Q: What is the target, and which site is in question?

A: It is bovine NFATC1, the transcription factor nuclear factor of activated T-cells, cytoplasmic 1. The site is a patch of strands and adjoining loops. All structures and outcomes here are computed predictions, untested by experiment.

Q: The target sequence is: PSLPALDWQLPSHSGPYELRIEVQPKSHHRAHYETEGSRGAVKASAGGHPSVQLHGYVESEPLTLQLFIGTADDRLLRPHAFYQVHRITGKTVSTASHEAVVCSTKVLEIPLLPENNMRATIDCAGILKLRNSDIELRKGETDIGRKNTRVRLVFRVHIPQPNGRTLSLQVASNPIECSQRSA

The starting antibody Fv, numbered sequentially along each chain, is: VH: QVQLQESGPGLVKPSETLSLTCTVSGGSISSYYVHWVRQAPGKGLEWLGVIYYSGSTDYNTPFTSRLTISVDTSKNQFSLKLSSVTAADTAVYYCARGYKYEWSGYFDYWGQGTLVTVSS VL: EIVLTQSPDFQSVTPKEKVTITCRASQSIGSSIHWYQQKPDQSPKLLIKYASQSFSGIPSRFSGSGSGTDFTLTINSLEAEDAATYYCHQSSSLPYTFGQGTKLEIK

Here is the predicted structure of the unmutated complex.
């Protein structure tokens, strides 16, 4: 059984379950190119970091929270063509994570633990700006990355069901402006 | 059914690099998080780090500058390299399995361990 | 970093007796603690995961309890083959850490 493609539109609530962003990210985060130093993890407006919680889950097994960078200005939510999630590590990061790639989109995998009430602090995620030369442009498009600088953090969880099927939930954050230049 | 086995030189000189491999049989390594743990003679267990199926790693703080954990999926092998060793690095080195789909924090299968002695 | 302190460091016990080993964490770790048995010259073997869940194939005389900061491993009727060193292990946050170990010997 395959999981839904990253551009499928999924609900944030189904049956007893709701995936919710409890603490939203700041409205701005300066992304970095691969050749620059990291700009650190995405932060919340009041300090600290975003947090995400799965409500209604009463089982004892951990789940995986997926995170990828999605569009903010398109009619449909889909992986962003110009930004990718970047894994942050180091002494200040307490949340385990690892990167995976799904159809050319980086996805950060983060544990949701029953002992933490299925709540994760997102202190492990930064945003990487892809160079225009590294992006396959759609027919007739030029310089599109300069104009498409708003993103959303997109979170998914896949919940195994007793019947062997998988229930998938998705929630997207408030938009984040990722301009390379600070105001 | 899954088996892990460490191998490598049992004697390493000070200041050189300790290099070990962990060979996995009885399953695909794409399902595993592999941890390295060591135990100095007569002492307790010390977690060194983990490599995830994606190739990402996390290292225990004292080792971040000296430790490299890697994977070779074509050989079903994980590797550990610890540079600039001293006598304090003498220990039995273990590789151990964590299972990715549960984010299991426990280690359900361990290798047999290999003693590495750091001595001139 | 989370420090795990086991008690006792060493215990000499008679077969058939009940043995209790404790593990105290320096901060709350929920139930993210696991217990291992290590016999002389062998690798560790998982006994209990997540404080109280018995791992597959582990004799029922082994049980675990606790949450938060205080955890206990119990062997209800000790057998001679249980002579070993026992370790607790936390997976609540990186880096993962182990207790210093509790060595059990048979009288």
């Amino acid at each position: 059984p395959s999981l839904p493609a990253l551009d499928w539109q999924l609900p944030s609530h189904s049956g007893p379950y709701e995936l919710r962003i409890e603490v939203q990210p700041k409205s701005h985060h300066r992304a970095h190119y691969e050749t620059e130093g990291s700009r650190g993890a995405v932060k919340a407006s009041a300090g600290g970091h975003p947090s995400v919680q799965l409500h209604g889950y009463v089982e004892s097994e951990p789940l995986t929270l997926q995170l990828f960078i999605g569009t903010a200005d398109d009619r449909l939510l889909r992986p962003h063509a110009f930004y990718q999630v970047h894994r942050i590590t180091g002494k200040t990061v307490s949340t385990a994570s690892h990167e995976a790639v799904v159809c050319s989109t980086k996805v950060l995998e983060i544990p949701l633990l029953p002992e933490n009430n299925m709540r994760a602090t997102i202190d492990c995620a930064g945003i990487l700006k892809l160079r225009n030369s590294d992006i396959e442009l759609r027919k007739g498009e030029t310089d599109i990355g300069r104009k498409n600088t708003r993103v959303r953090l997109v979170f998914r969880v896949h919940i195994p069901q007793p019947n062997g099927r998988t229930l998938s939930l998705q929630v997207a954050s408030n938009p984040i402006e990722c301009s390379q230049r600070s105001a | 059914q899954v088996q892990l086995q460490e191998s490598g030189p049992g004697l390493v000189k000070p200041s050189e690099t300790l290099s070990l491999t962990c060979t996995v049989s009885g399953g695909s390594i794409s399902s595993y998080y592999v941890h390295w743990v060591r135990q100095a003679p007569g002492k307790g267990l010390e977690w060194l780090g983990v490599i995830y199926y994606s190739g990402s790693t996390d290292y225990n703080t004292p080792f971040t500058s000296r430790l490299t954990i890697s994977v070779d999926t074509s050989k079903n092998q994980f590797s550990l390299k610890l540079s600039s060793v001293t006598a304090a690095d003498t220990a039995v080195y273990y590789c151990a399995r964590g299972y990715k789909y549960e984010w299991s924090g426990y280690f359900d299968y361990w290798g047999q361990g290999t003693l590495v002695t750091v001595s001139s | 970093e989370i420090v795990l302190t086991q008690s006792p460091d060493f215990q000499s016990v008679t077969p058939k007796e009940k043995v209790t080993i404790t593990c105290r964490a320096s901060q709350s770790i929920g139930s993210s603690i696991h217990w291992y048995q290590q016999k002389p010259d062998q690798s560790p073997k998982l006994l209990i995961k997540y404080a109280s869940q018995s791992f597959s194939g582990i004799p029922s005389r082994f049980s675990g309890s606790g949450s938060g900061t205080d955890f206990t491993l119990t062997i209800n009727s000790l057998e001679a083959e249980d002579a070993a060193t026992y370790y607790c292990h936390q997976s609540s946050s990186l880096p993962y850490t182990f207790g210093q170990g509790t060595k059990l010997e048979i009288k």

The first trial makes heavy-chain K100->R and E102->D with light-chain Y96->W. Which binds more strongly, variant or start?

A: Neither; they are predicted to be equally poor. The CDR-H3 mutations preserve charge and the CDR-L3 mutation enlarges a ring, but neither design docks convincingly. The start remains the best design so far.

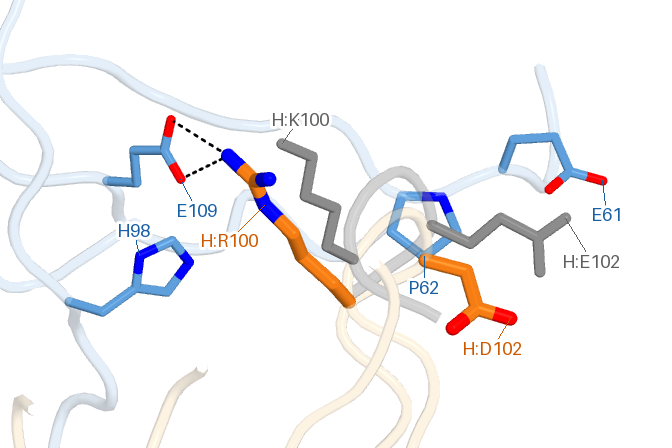
Heavy-chain E102->D and K100->R, old side chains gray and new orange, with target E61, P62, H98 and E109 in blue. Each close-up shows one of several predicted models, with close polar atoms joined by dashes; some don't hold up in repeat predictions, and the text doesn't count them.

Q: Do heavy-chain S56->N, T57->E and E102->V weaken the interaction?

A: No, predicted binding stays just as poor. Adding an amide and an acid to CDR-H2 while removing an acid from CDR-H3 yields no reliable placement, so none is kept.

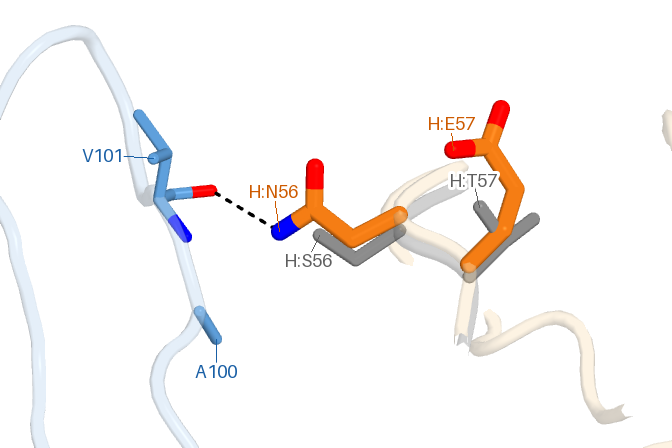
Heavy-chain S56->N and T57->E near target A100 and V101, with the old binder overlaid on the new pose.

Q: Can I order heavy-chain K100->R with E102->G without losing binding?

A: Yes, though it is only expected to stay equally poor. Glycine can loosen CDR-H3, but no dependable interface emerges, and the start stays.

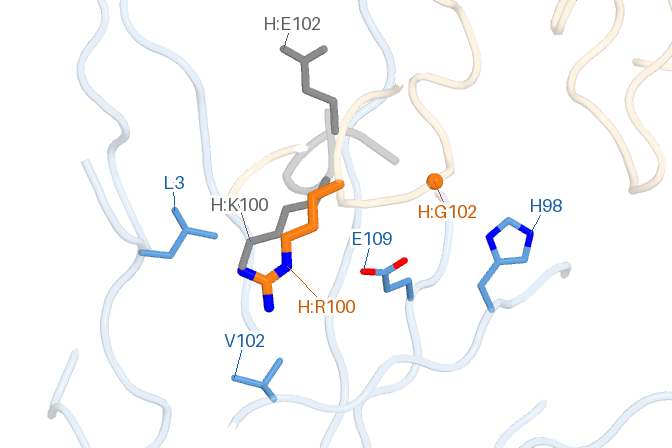
Heavy-chain E102->G and K100->R near target L3, H98, V102 and E109, with the old binder overlaid.

Q: Are heavy-chain Y33->L and W103->V with light-chain Y50->W an improvement?

A: No, modelled binding is neither better nor worse. Two heavy-chain rings become aliphatic and CDR-L2 gains bulk, yet docking remains uncertain. These are dropped.

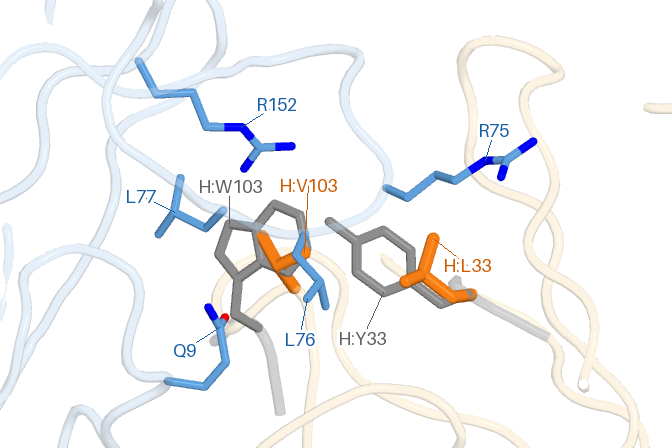
Heavy-chain W103->V and Y33->L near target Q9, R75, L76, L77 and R152, with the old binder overlaid.

Q: Compared with the start, does heavy-chain K100->R with E102->P bind better?

A: No, predicted binding is on a par. Proline restricts the backbone, but the antibody still finds no clear position, so the start stays.

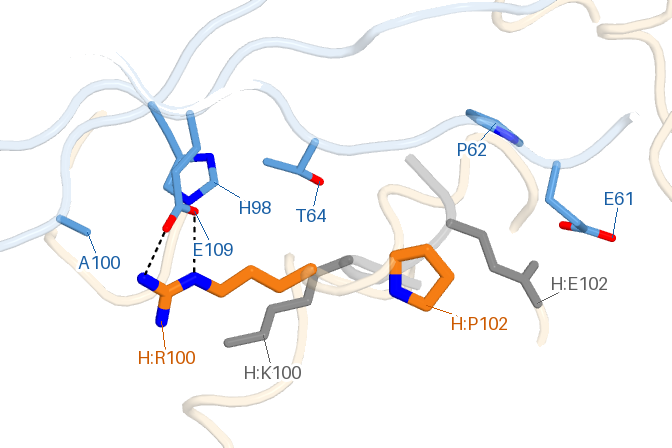
Heavy-chain K100->R and E102->P with target E61, P62, T64, H98, A100 and E109.

Q: How do heavy-chain S56->D, K100->R and E102->D rank against the start?

A: The variant is predicted to be stronger and becomes the best design so far. Where there was no defined interface, heavy-chain D56 in CDR-H2 now rests against target R87 and H98 and hydrogen-bonds to the backbone of target E99. An acid plausibly suits the positive arginine. Heavy-chain R100 makes no lasting contact, and D102 only grazes target P62 and L113. That points toward the CDR-H2 mutation without isolating it.

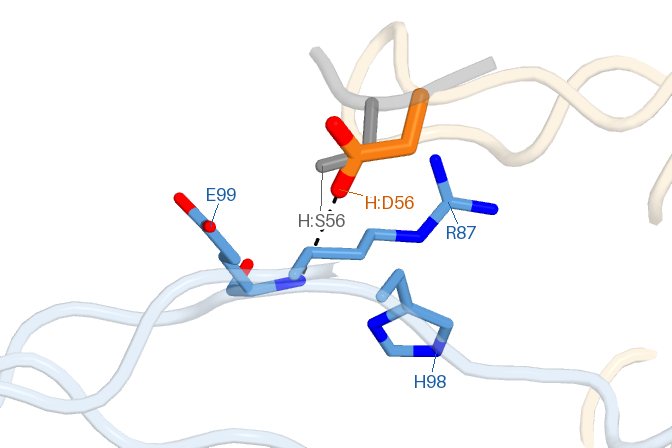
Heavy-chain S56->D with target R87, H98 and E99.

Q: Does heavy-chain D56->S with light-chain S92->Y weaken the interaction?

A: Yes, the predicted interaction weakens sharply. Serine removes the charge beside target R87, while tyrosine enlarges a CDR-L3 residue that only brushed target N116. Reliable docking is lost, and neither is kept.

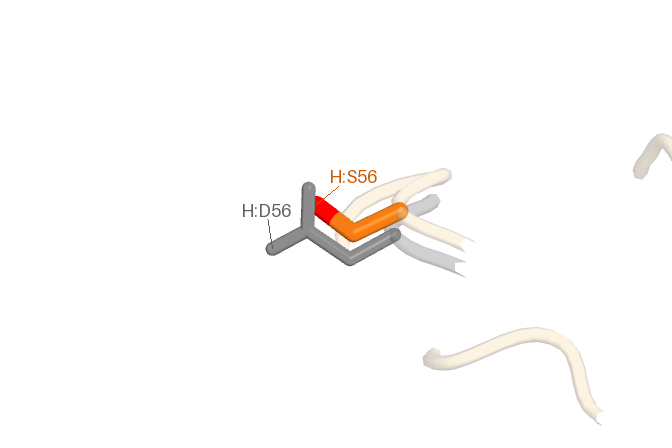
Heavy-chain D56->S, with the old binder overlaid and no target residue close enough to draw.

Q: Can I safely order heavy-chain Y33->H with D56->S?

A: No, binding is expected to drop steeply, so both are discarded. Heavy-chain Y33 in CDR-H1 lay against target H98 and hydrogen-bonded to it. Both mutations alter that histidine's neighbors, and either could explain why the placement becomes uncertain.

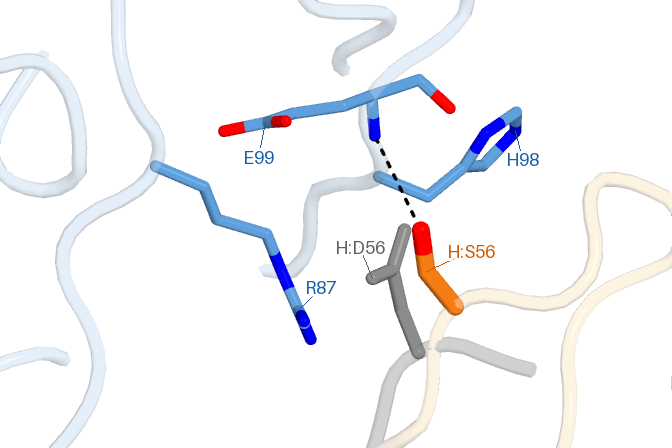
Heavy-chain D56->S with target R87, H98 and E99.

Q: Is heavy-chain S31->R with D56->S an improvement?

A: No, it is a large predicted regression and is not kept. Heavy-chain S31 had no stable contact to lose, so the missing aspartate seems the likelier reason docking falters, although the bulky arginine could contribute.

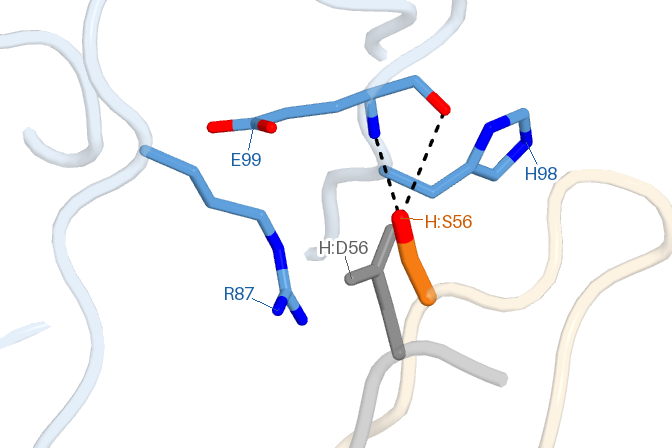
Heavy-chain D56->S beside target R87, H98 and E99.

Q: Against the best design so far, does heavy-chain D56->S with light-chain S92->W improve binding?

A: No, modelled binding declines greatly. A large ring replaces the serine at the edge of target N116, and no trustworthy pose remains. Each removal of heavy-chain D56 has had this result whatever its partner mutation, suggesting that its contacts matter. The aspartate stays.

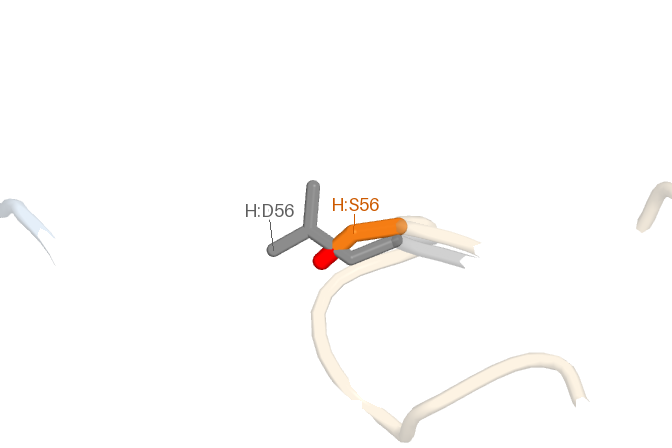
Heavy-chain D56->S, with the old binder overlaid and no target residue within drawing range.

Q: How do heavy-chain S104->R and G105->A with light-chain S91->Y and S92->Y rank against the best design so far?

A: The variant is predicted to be far stronger, and all four carry forward. Of the old residues, only light-chain S92 even brushed the target. Now heavy-chain R104 in CDR-H3 forms a salt bridge with target E115, lies against P62 and hydrogen-bonds to the backbone of S60. Light-chain Y91 packs against target L113 and E115, hydrogen-bonding to the latter, while light-chain Y92 settles onto target N116. Heavy-chain A105 has no steady contact.

Elsewhere, heavy-chain W103 gains packing with target S97, and light-chain Y50 loses its packing with target E115. Longer side chains seem to reach loops the serines could not, though no single mutation can take the credit.

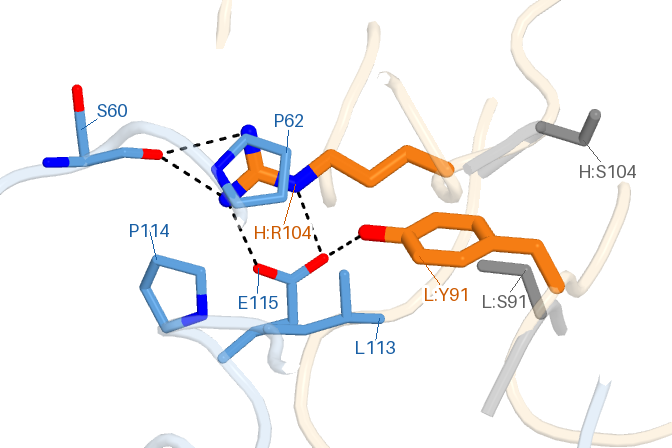
Heavy-chain S104->R and light-chain S91->Y with target S60, P62, L113, P114 and E115.

Q: Does heavy-chain W103->Y with light-chain S32->Q, S93->T and L94->W weaken the interaction?

A: Yes, severely in the prediction, so none is kept. Heavy-chain W103 hydrogen-bonded to target T64 and nestled among A96, S97, H98, E109, I110 and P111, a surface tyrosine may be too small to cover. Light-chain L94 packed against target S94 and A96, with a backbone-to-backbone hydrogen bond to that serine; tryptophan may crowd it. Light-chain S93 also touched target S94, and light-chain S32 skimmed target E115 and N116. The variant has no credible pose, and the causes cannot be separated.

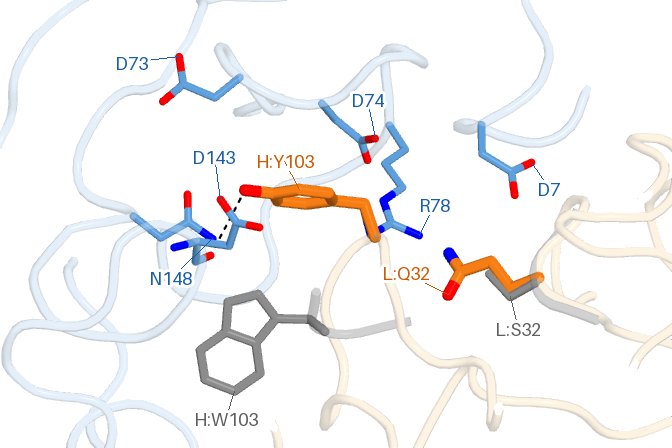
Heavy-chain W103->Y and light-chain S32->Q near target D7, D73, D74, R78, D143 and N148, with the old binder overlaid.

Q: Can I order heavy-chain Y99->G and Y101->S with light-chain S32->N, Q53->K and Y96->W without losing binding?

A: Yes, binding is expected to improve, making this the best design so far. Light-chain N32 in CDR-L1 turns a glancing contact into a hydrogen bond with target N116, plausibly because its amide reaches farther. Heavy-chain S54 also gains packing with target H98.

The other mutations' contacts explain little. Heavy-chain S101 gives up faint contacts with target P62, T64 and E109, and light-chain position 96 still just grazes target A96. Heavy-chain 99 and light-chain 53 have no persistent contact before or after.

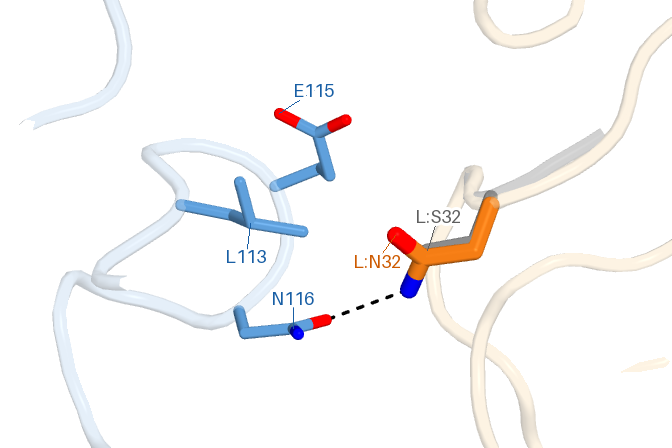
Light-chain S32->N with target L113, E115 and N116.

Q: Is heavy-chain G99->Y alone an improvement?

A: No, it is a large predicted regression, so glycine stays. Contacts do not explain why docking becomes unreliable, since glycine had no steady hold on the target. Earlier designs docked with tyrosine here, so the ring may fit poorly only alongside the newer mutations, perhaps by distorting CDR-H3.

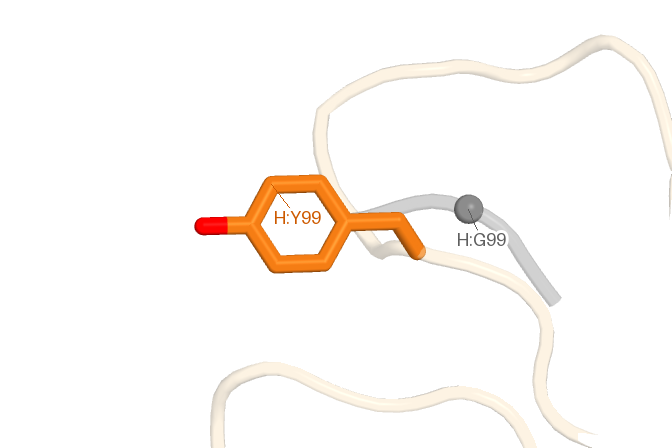
Heavy-chain G99->Y, with the old binder overlaid and no target residue near enough to show.

Q: Which design is best overall?

A: The one from the thirteenth trial, which has a confidently modelled interface and is predicted to bind far better than the start: VH: QVQLQESGPGLVKPSETLSLTCTVSGGSISSYYVHWVRQAPGKGLEWLGVIYYSGDTDYNTPFTSRLTISVDTSKNQFSLKLSSVTAADTAVYYCARGGRSDWRAYFDYWGQGTLVTVSS VL: EIVLTQSPDFQSVTPKEKVTITCRASQSIGSNIHWYQQKPDQSPKLLIKYASKSFSGIPSRFSGSGSGTDFTLTINSLEAEDAATYYCHQYYSLPWTFGQGTKLEIK

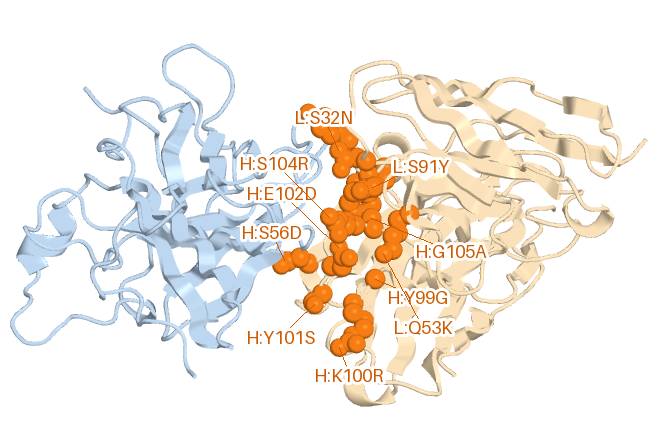
The final complex, target pale blue and binder pale orange, with side chains that differ from the start as orange spheres.

Q: What does this target want from a binder?

A: The predictions favor acids near target R87: heavy-chain D56, despite nearby negative target E99, and heavy-chain D58, which forms a salt bridge. They favor heavy-chain tyrosines 33, 52 and 53 around target H98, with the broad heavy-chain W103 across the adjoining strands. Target E115 suits a long cation at heavy-chain 104 and a tyrosine at light-chain 91, while target N116 suits an amide at light-chain 32 and a ring at light-chain 92. Light-chain L94 supplies compact packing on target S94 and A96.

The predictions disfavor tyrosine at heavy-chain 99 in the final setting. They also caution against removing heavy-chain D56, shrinking heavy-chain W103 or enlarging light-chain L94, though that evidence comes only from combined mutations.